Interviewer: The target is a UPF0033 domain-containing protein from Alphaproteobacteria: MAMTKSFRSWENNMDEPWVVHDLTGLKCPLMSIMLERKIAEKADLYIQVISDAALAEIDIPMTLKKCGYVVVDHWGQKPQYFRAEMSDFPKVDASHGCDS

The starting minibinder is: RRRIRRVMRRIARRLRRNRRNPRRAIAEVRRDLSDDIEELKRDDDEEAQELGNGLAYTLENDEAERLIAYVDAFLNQ

This is the structural model for those sequences.
């Protein structure tokens, strides 16, 4: 039917808060370096990482954990997809001056 | 892959020998396994190539936890 102005695809995308970091074509060490850099530039609360590297299932989770994320979903084969949530959720509002 | 597991077993031995001093374990791996790691980088197998590059980077940056993760992934299946 017409995809005119009914409900815009945004409703399907609004429930997908994941910021995508597409690392396909990259391999270690550049893959890990670029992921770390992207997170350092802006640490989104919900990220999705895409990789076709042979060791993605080791390197991506390790890099995400190093950056303070918890991997909450993983699927696919070449490419693989990883979704992660920032685990640095404030339990007590103690100024959040902690860097990690 | 038999070459990968052989290299990882040699790394694991040094990690166990130096459990309280990960930097020494890394130094021993760099000293003793540099040629093996370079050989992995030149391997036809994509997994071996990536492991060789990852190991070299990990050792250069003293990332002991990542080194342990590689060992666990390839030896504790």
């Amino acid at each position: 039917m017409a995809m005119t102005k009914s409900f815009r695809s945004w409703e399907n995308n609004m429930d997908e808060p994941w910021v995508v970091h597409d690392l396909t074509g990259l391999k270690c060490p550049l893959m890990s370096i670029m992921l770390e850099r992207k997170i350092a530039e802006k640490a989104d609360l919900y990220i999705q990482v895409i990789s076709d590297a042979a060791l993605a299932e080791i390197d991506i989770p390790m890099t995400l954990k190093k950056c303070g994320y918890v991997v909450v979903d993983h699927w696919g084969q070449k490419p693989q997809y990883f979704r992660a949530e920032m685990s640095d959720f404030p339990k007590v509002d103690a100024s959040h001056g902690c860097d990690s | 892959r038999r070459r990968i597991r052989r290299v990882m077993r040699r790394i694991a031995r040094r990690l166990r020998r130096n459990r309280r001093n990960p930097r020494r374990a890394i130094a021993e791996v760099r000293r003793d396994l540099s040629d093996d790691i370079e050989e992995l980088k030149r391997d036809d197998d994509e997994e071996a190539q990536e492991l060789g590059n990852g190991l070299a980077y990990t050792l250069e940056n003293d990332e002991a936890e990542r080194l342990i993760a590689y060992v666990d992934a390839f030896l504790n299946q």

Designer: All structures here are computed, so every effect on binding is a prediction, not a measurement.

Interviewer: Binder E50, in helix 3, lies against target K27, A53, A54 and L55, hydrogen-bonding to the A54 and L55 backbone. Would E50->I make the binder better?

Designer: Probably not; it looks far worse, with no reliable bound pose. Isoleucine's side chain cannot accept hydrogen bonds, which likely costs an anchor on this target loop.

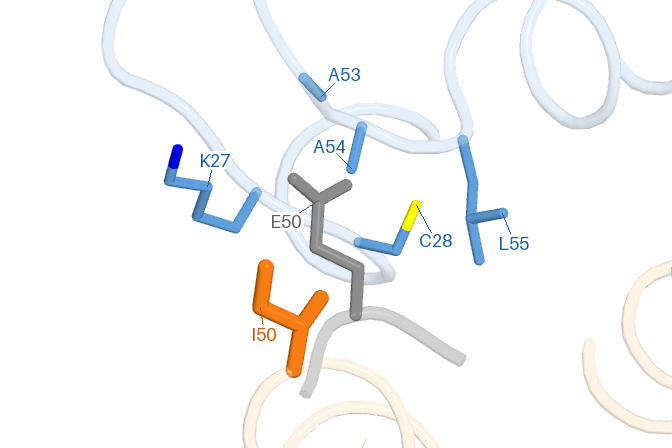
E50->I beside target K27, C28 and A53 to L55, with the old side chain gray, the new one orange and target residues blue. Only one of the repeated predictions is pictured each time, with dashes for its possible hydrogen bonds; only those that persist from model to model count as bonds in the text.

Interviewer: Binder F74, in helix 4, rests on target L55 and I58. Would the F74->W variant be a stronger or weaker candidate?

Designer: Weaker, it seems, and its placement becomes uncertain. The larger ring may not fit this hydrophobic patch.

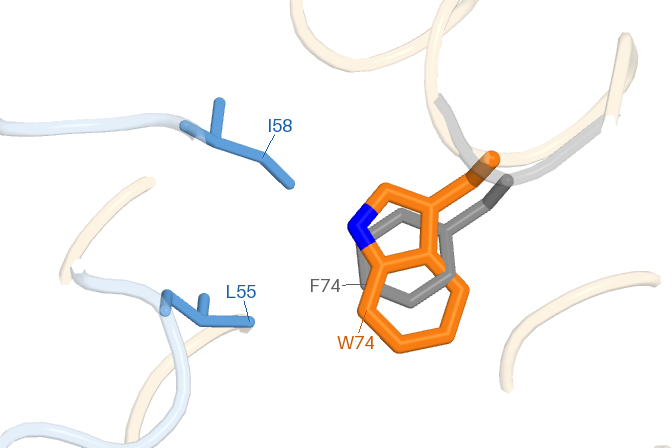
F74->W overlaid on the parent's pose, with target L55 and I58.

Interviewer: In helix 3, binder N53 grazes target C28 and P29, while the binder's own L55 makes no lasting contact. Would N53->F with L55->I tighten or loosen the grip?

Designer: Neither, by prediction, so the parent stays. F53 only brushes the same residues and I55 remains uninvolved, so little extra surface seems to be buried.

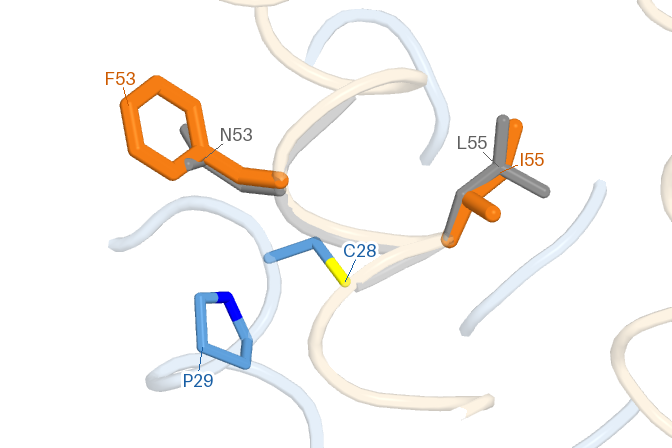
Binder N53->F and L55->I, with target C28 and P29.

Interviewer: Binder G54, in helix 3, just reaches target C28. Quick check on G54->W: gain, loss, or wash?

Designer: A predicted loss, without a convincing pose. Tryptophan probably needs more room than this spot offers.

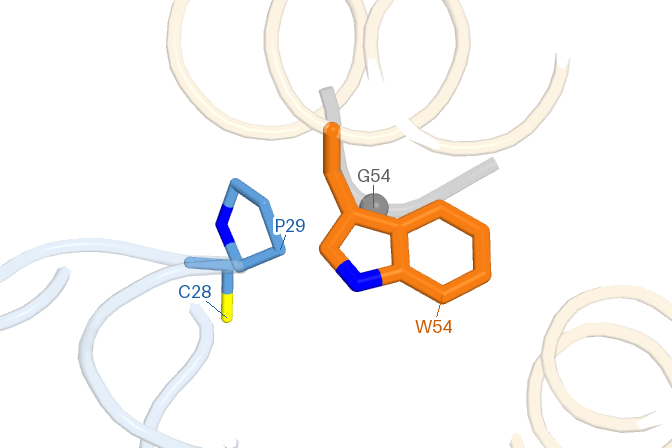
G54->W beside target C28 and P29.

Interviewer: Binder E50 holds the target loop's backbone, and Y70, in helix 4, meets target I58 and hydrogen-bonds to D59. With E50->K and Y70->H, does the binder hold on any differently?

Designer: Yes, its predicted hold is far poorer, with no dependable pose. Lysine would bring positive charge near target K27, and histidine may fall short of D59, but their effects cannot be separated.

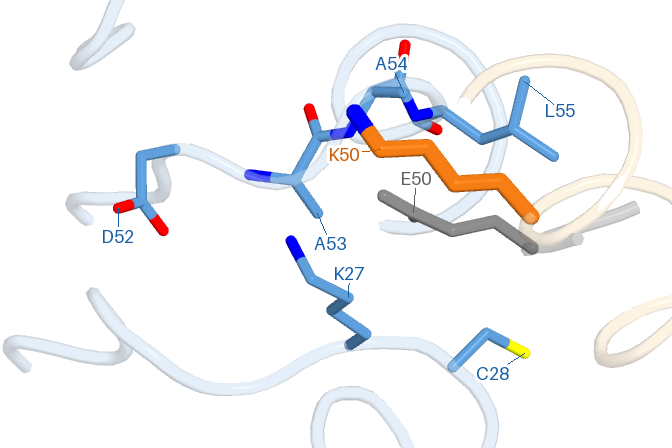
E50->K overlaid on the parent's pose, with target K27, C28 and D52 to L55.

Interviewer: Binder R30, in helix 2, has no consistent target contact. Would you expect R30->K to loosen the hold?

Designer: Yes, the modelled hold loosens and the pose becomes unclear. The contacts don't explain why.

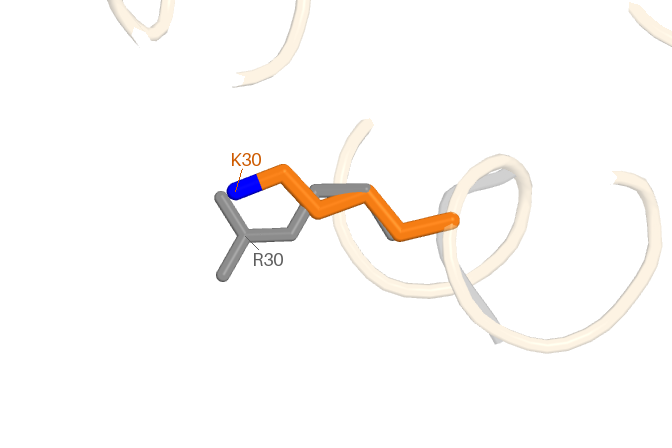
R30->K overlaid on the parent's pose, with no target residue near enough to draw.

Interviewer: In helix 3, binder E46 forms salt bridges with target K27 and K78 and touches A54, while binder Y57 covers target P29 and I33. Would E46->V with Y57->Q improve things?

Designer: Probably not; the prediction is far worse, with no settled pose. Valine drops the charge and glutamine the aromatic face, and either could matter.

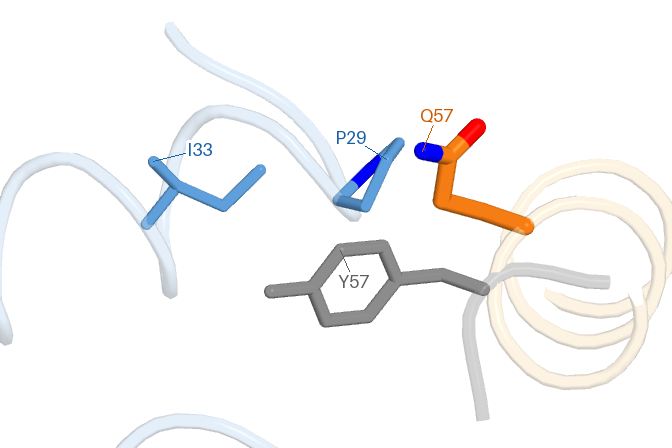
Y57->Q beside target P29 and I33.

Interviewer: Binder E47, in helix 3, leans on target L55, and R66, in helix 4, pairs with target D59. Is E47->D with R66->L a stronger or weaker candidate?

Designer: Much weaker, it seems, and no clear complex emerges. Leucine cannot form the salt bridge, and the shorter aspartate may lose packing too.

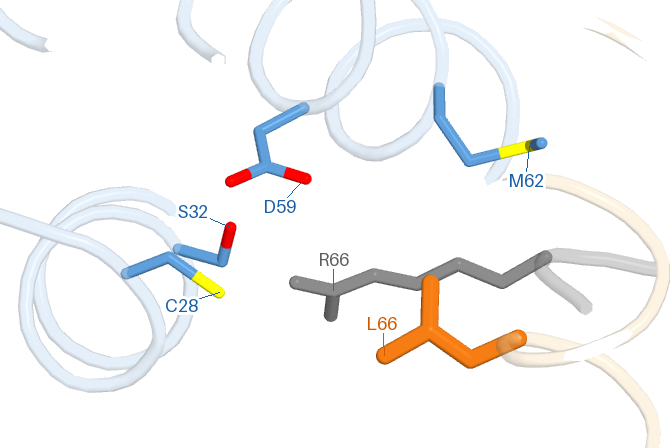
R66->L with target C28, S32, D59 and M62.

Interviewer: Binder R19 sits in a loop without steady target contact, and F74 meets target L55 and I58. Would R19->P with F74->Y tighten or loosen the grip?

Designer: Neither, the prediction suggests, so neither is kept. P19 stays off the target, and Y74 touches the same patch more lightly. A similarly sized ring appears tolerable.

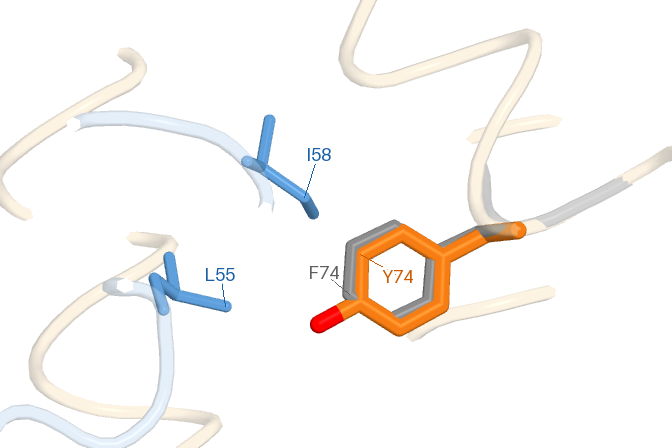
F74->Y beside target L55 and I58.

Interviewer: Binder E47 touches target L55, and binder Y70 engages target I58 and D59. E47->L with Y70->R: gain, loss, or wash?

Designer: A large predicted loss, leaving no trustworthy pose. Arginine could pair with target D59 but may not replace the ring's packing. The leucine could also contribute.

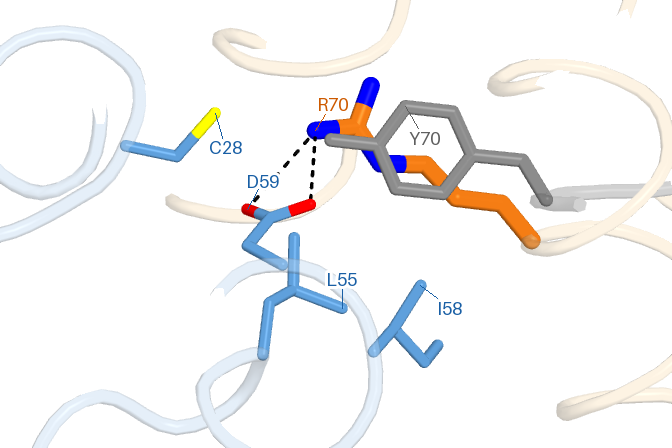
Y70->R with target C28, L55, I58 and D59.

Interviewer: Binder E46 pairs with target K27 and K78, and binder E50 bonds to the target loop's backbone. Do E46->F and E50->I change the hold?

Designer: Yes, the computed hold falls sharply and the pose is unresolved. E50->I does similar damage alone, so this says little about phenylalanine.

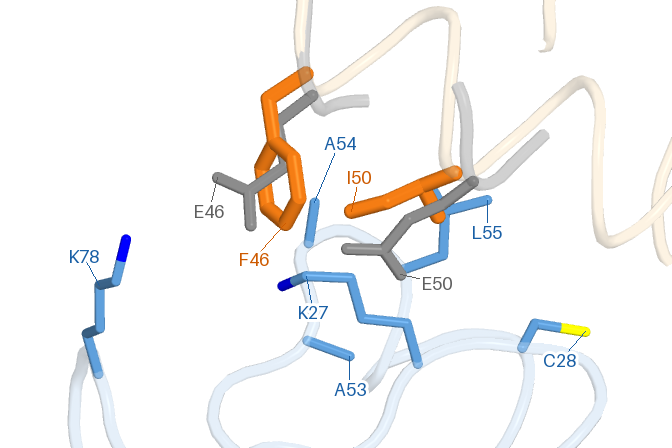
E46->F and E50->I overlaid on the parent's pose, with target K27, C28, A53 to L55 and K78.

Interviewer: Binder L51, in helix 3, nestles against target L55. Would you expect L51->F to loosen the hold?

Designer: Yes, it is predicted to loosen, with no firm placement. Both side chains are hydrophobic, so the ring's size or shape is the likely problem.

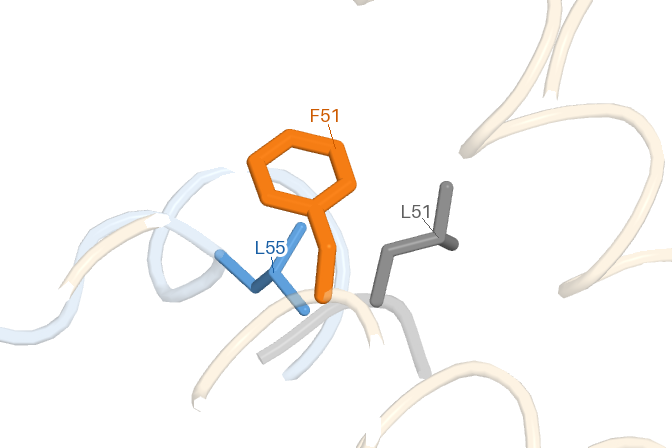
L51->F beside target L55.

Interviewer: Binder E46 reaches target K27, K78 and A54, while V71, in helix 4, has no regular target partner. Would E46->D with V71->I make the binder better?

Designer: Probably not; it looks unchanged, and the parent stays. D46 only skims target K27 and A54, I71 stays uninvolved, and binder E63 no longer sits near the like-charged target E36. The lost salt bridges may be dispensable, or offset by that relief.

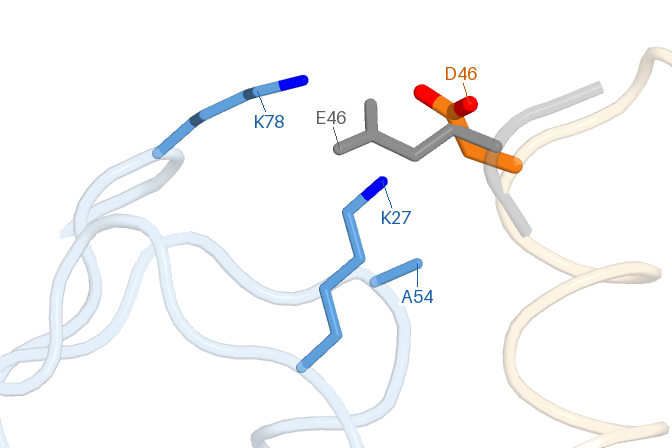
E46->D with target K27, A54 and K78.

Interviewer: Binder R66 pairs with target D59, and binder F74 covers target L55 and I58. Is R66->L with F74->L stronger or weaker?

Designer: Weaker, by prediction, and the binding mode is doubtful. Losing the salt bridge, the aromatic packing or both could be responsible.

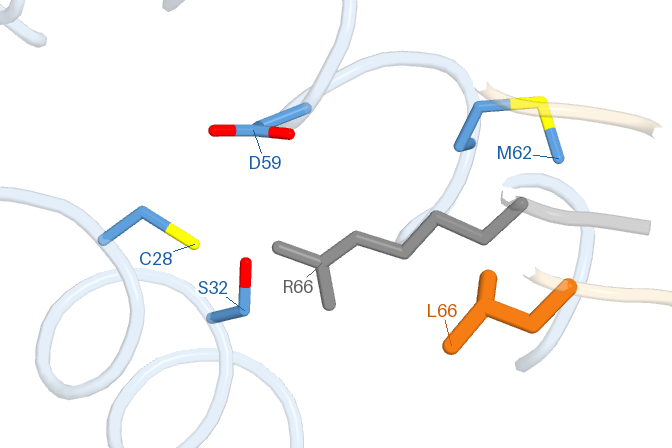
R66->L overlaid on the parent's pose, with target C28, S32, D59 and M62.

Interviewer: In helix 3, binder N53 brushes target C28 and P29, and binder T58 makes no stable contact. Would N53->D with T58->A tighten or loosen the grip?

Designer: Tighten it, in the model, and this becomes the parent. D53 still grazes those residues, and A58 stays clear. Binder Y70 gains packing against target L55 and binder E63 leaves target E36, though binder E46 loses its bridge to target K27. A small repositioning may explain the gain, but neither substitution can be credited alone.

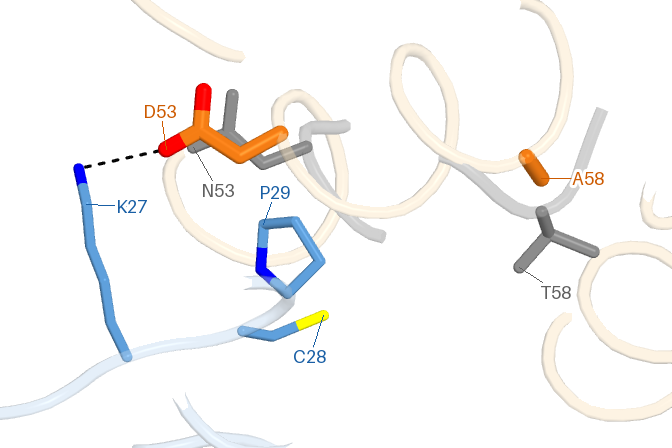
N53->D and T58->A, with target K27, C28 and P29.

Interviewer: In this parent, binder E47 only skims target A54 and L55. E47->W: gain, loss, or wash?

Designer: A computed loss. W47 presses on target A54, L55 and I58, and binder E46 gains contact with A54. However, binder R66 loses its bridge to target D59, and binder Y70 and F74 lose their packing on target L55. The new ring seems to displace more useful contacts.

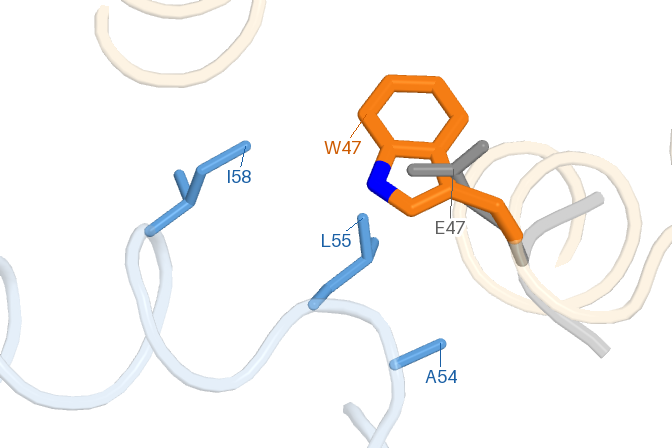
E47->W with target A54, L55 and I58.

Interviewer: Binder G54 lightly touches target C28. With G54->S, does the binder hold on any differently?

Designer: Yes, it is predicted to hold better, so serine joins the parent. S54 brushes target C28, P29, L55 and D59, while binder E50 trades its backbone hydrogen bond at target L55 for one at C28. Serine probably fills a gap too small for tryptophan.

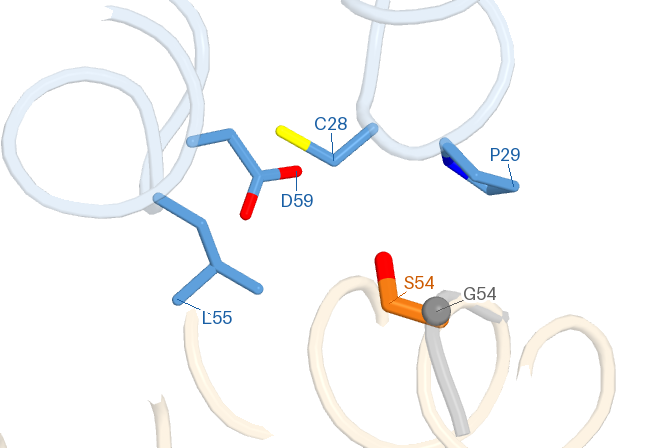
G54->S with target C28, P29, L55 and D59.

Interviewer: Binder A56, in helix 3, has no persistent contact, and A69, in helix 4, just reaches target I58 and M62. Would you expect A56->E with A69->V to loosen the hold?

Designer: No, the predicted hold tightens greatly, and both are kept. V69 settles against target M62, while E56 stays off the target. Binder E50 regains its bond to the target L55 backbone, though binder F74 loses its packing there. Valine may fill space better and glutamate may favor the binder's fold, but their shares are unknown.

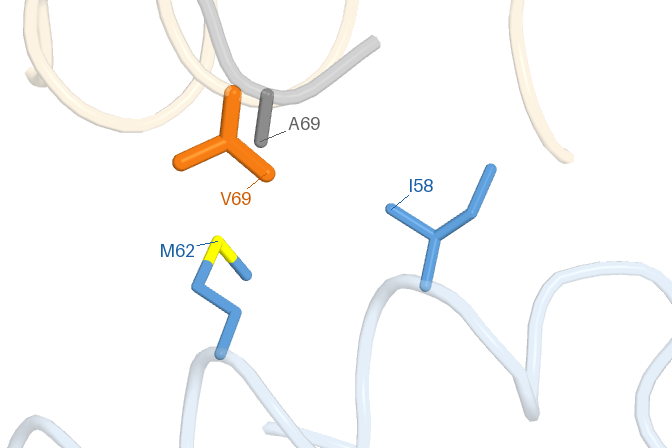
A69->V beside target I58 and M62.

Interviewer: Which design comes out best overall?

Designer: The one carrying N53->D, G54->S, A56->E, T58->A and A69->V, predicted to be far better than the start, with a confidently modelled interface: RRRIRRVMRRIARRLRRNRRNPRRAIAEVRRDLSDDIEELKRDDDEEAQELGDSLEYALENDEAERLIVYVDAFLNQ

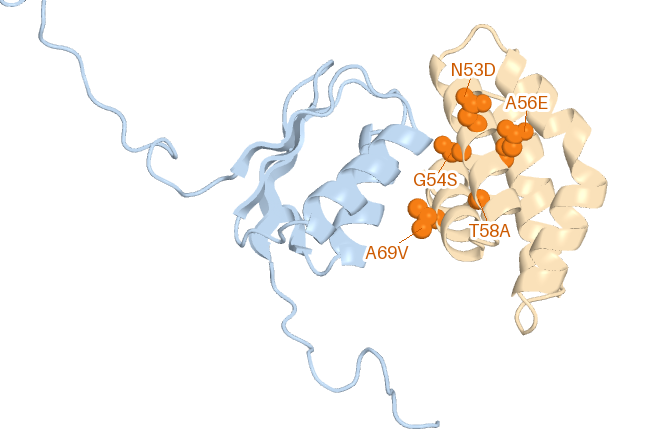
The final complex, with the target pale blue, the binder pale orange and side chains that differ from the start as orange spheres.

Interviewer: What does this target want from a binder?

Designer: The predictions favor polar anchors amid closely fitted hydrophobic packing. On helix 3, that means glutamate at 50 to accept hydrogen bonds from the backbone of target C28, A54 and L55, leucine at 51 against target L55, and a small serine at 54. On helix 4, they favor a phenylalanine-sized ring at 74 beside target I58.

Support for the rest comes from paired substitutions: tyrosine at 57 over target P29 and I33, arginine at 66 and tyrosine at 70 engaging target D59, valine at 69 against target M62, and an acidic residue at 46 near the target's lysines.

The predictions disfavor replacing E50 with isoleucine, stripping away the partners of target D59, and adding bulky rings at binder positions 47, 51 and 54 or tryptophan at 74. Extra contact seems to help when the main anchors stay in place.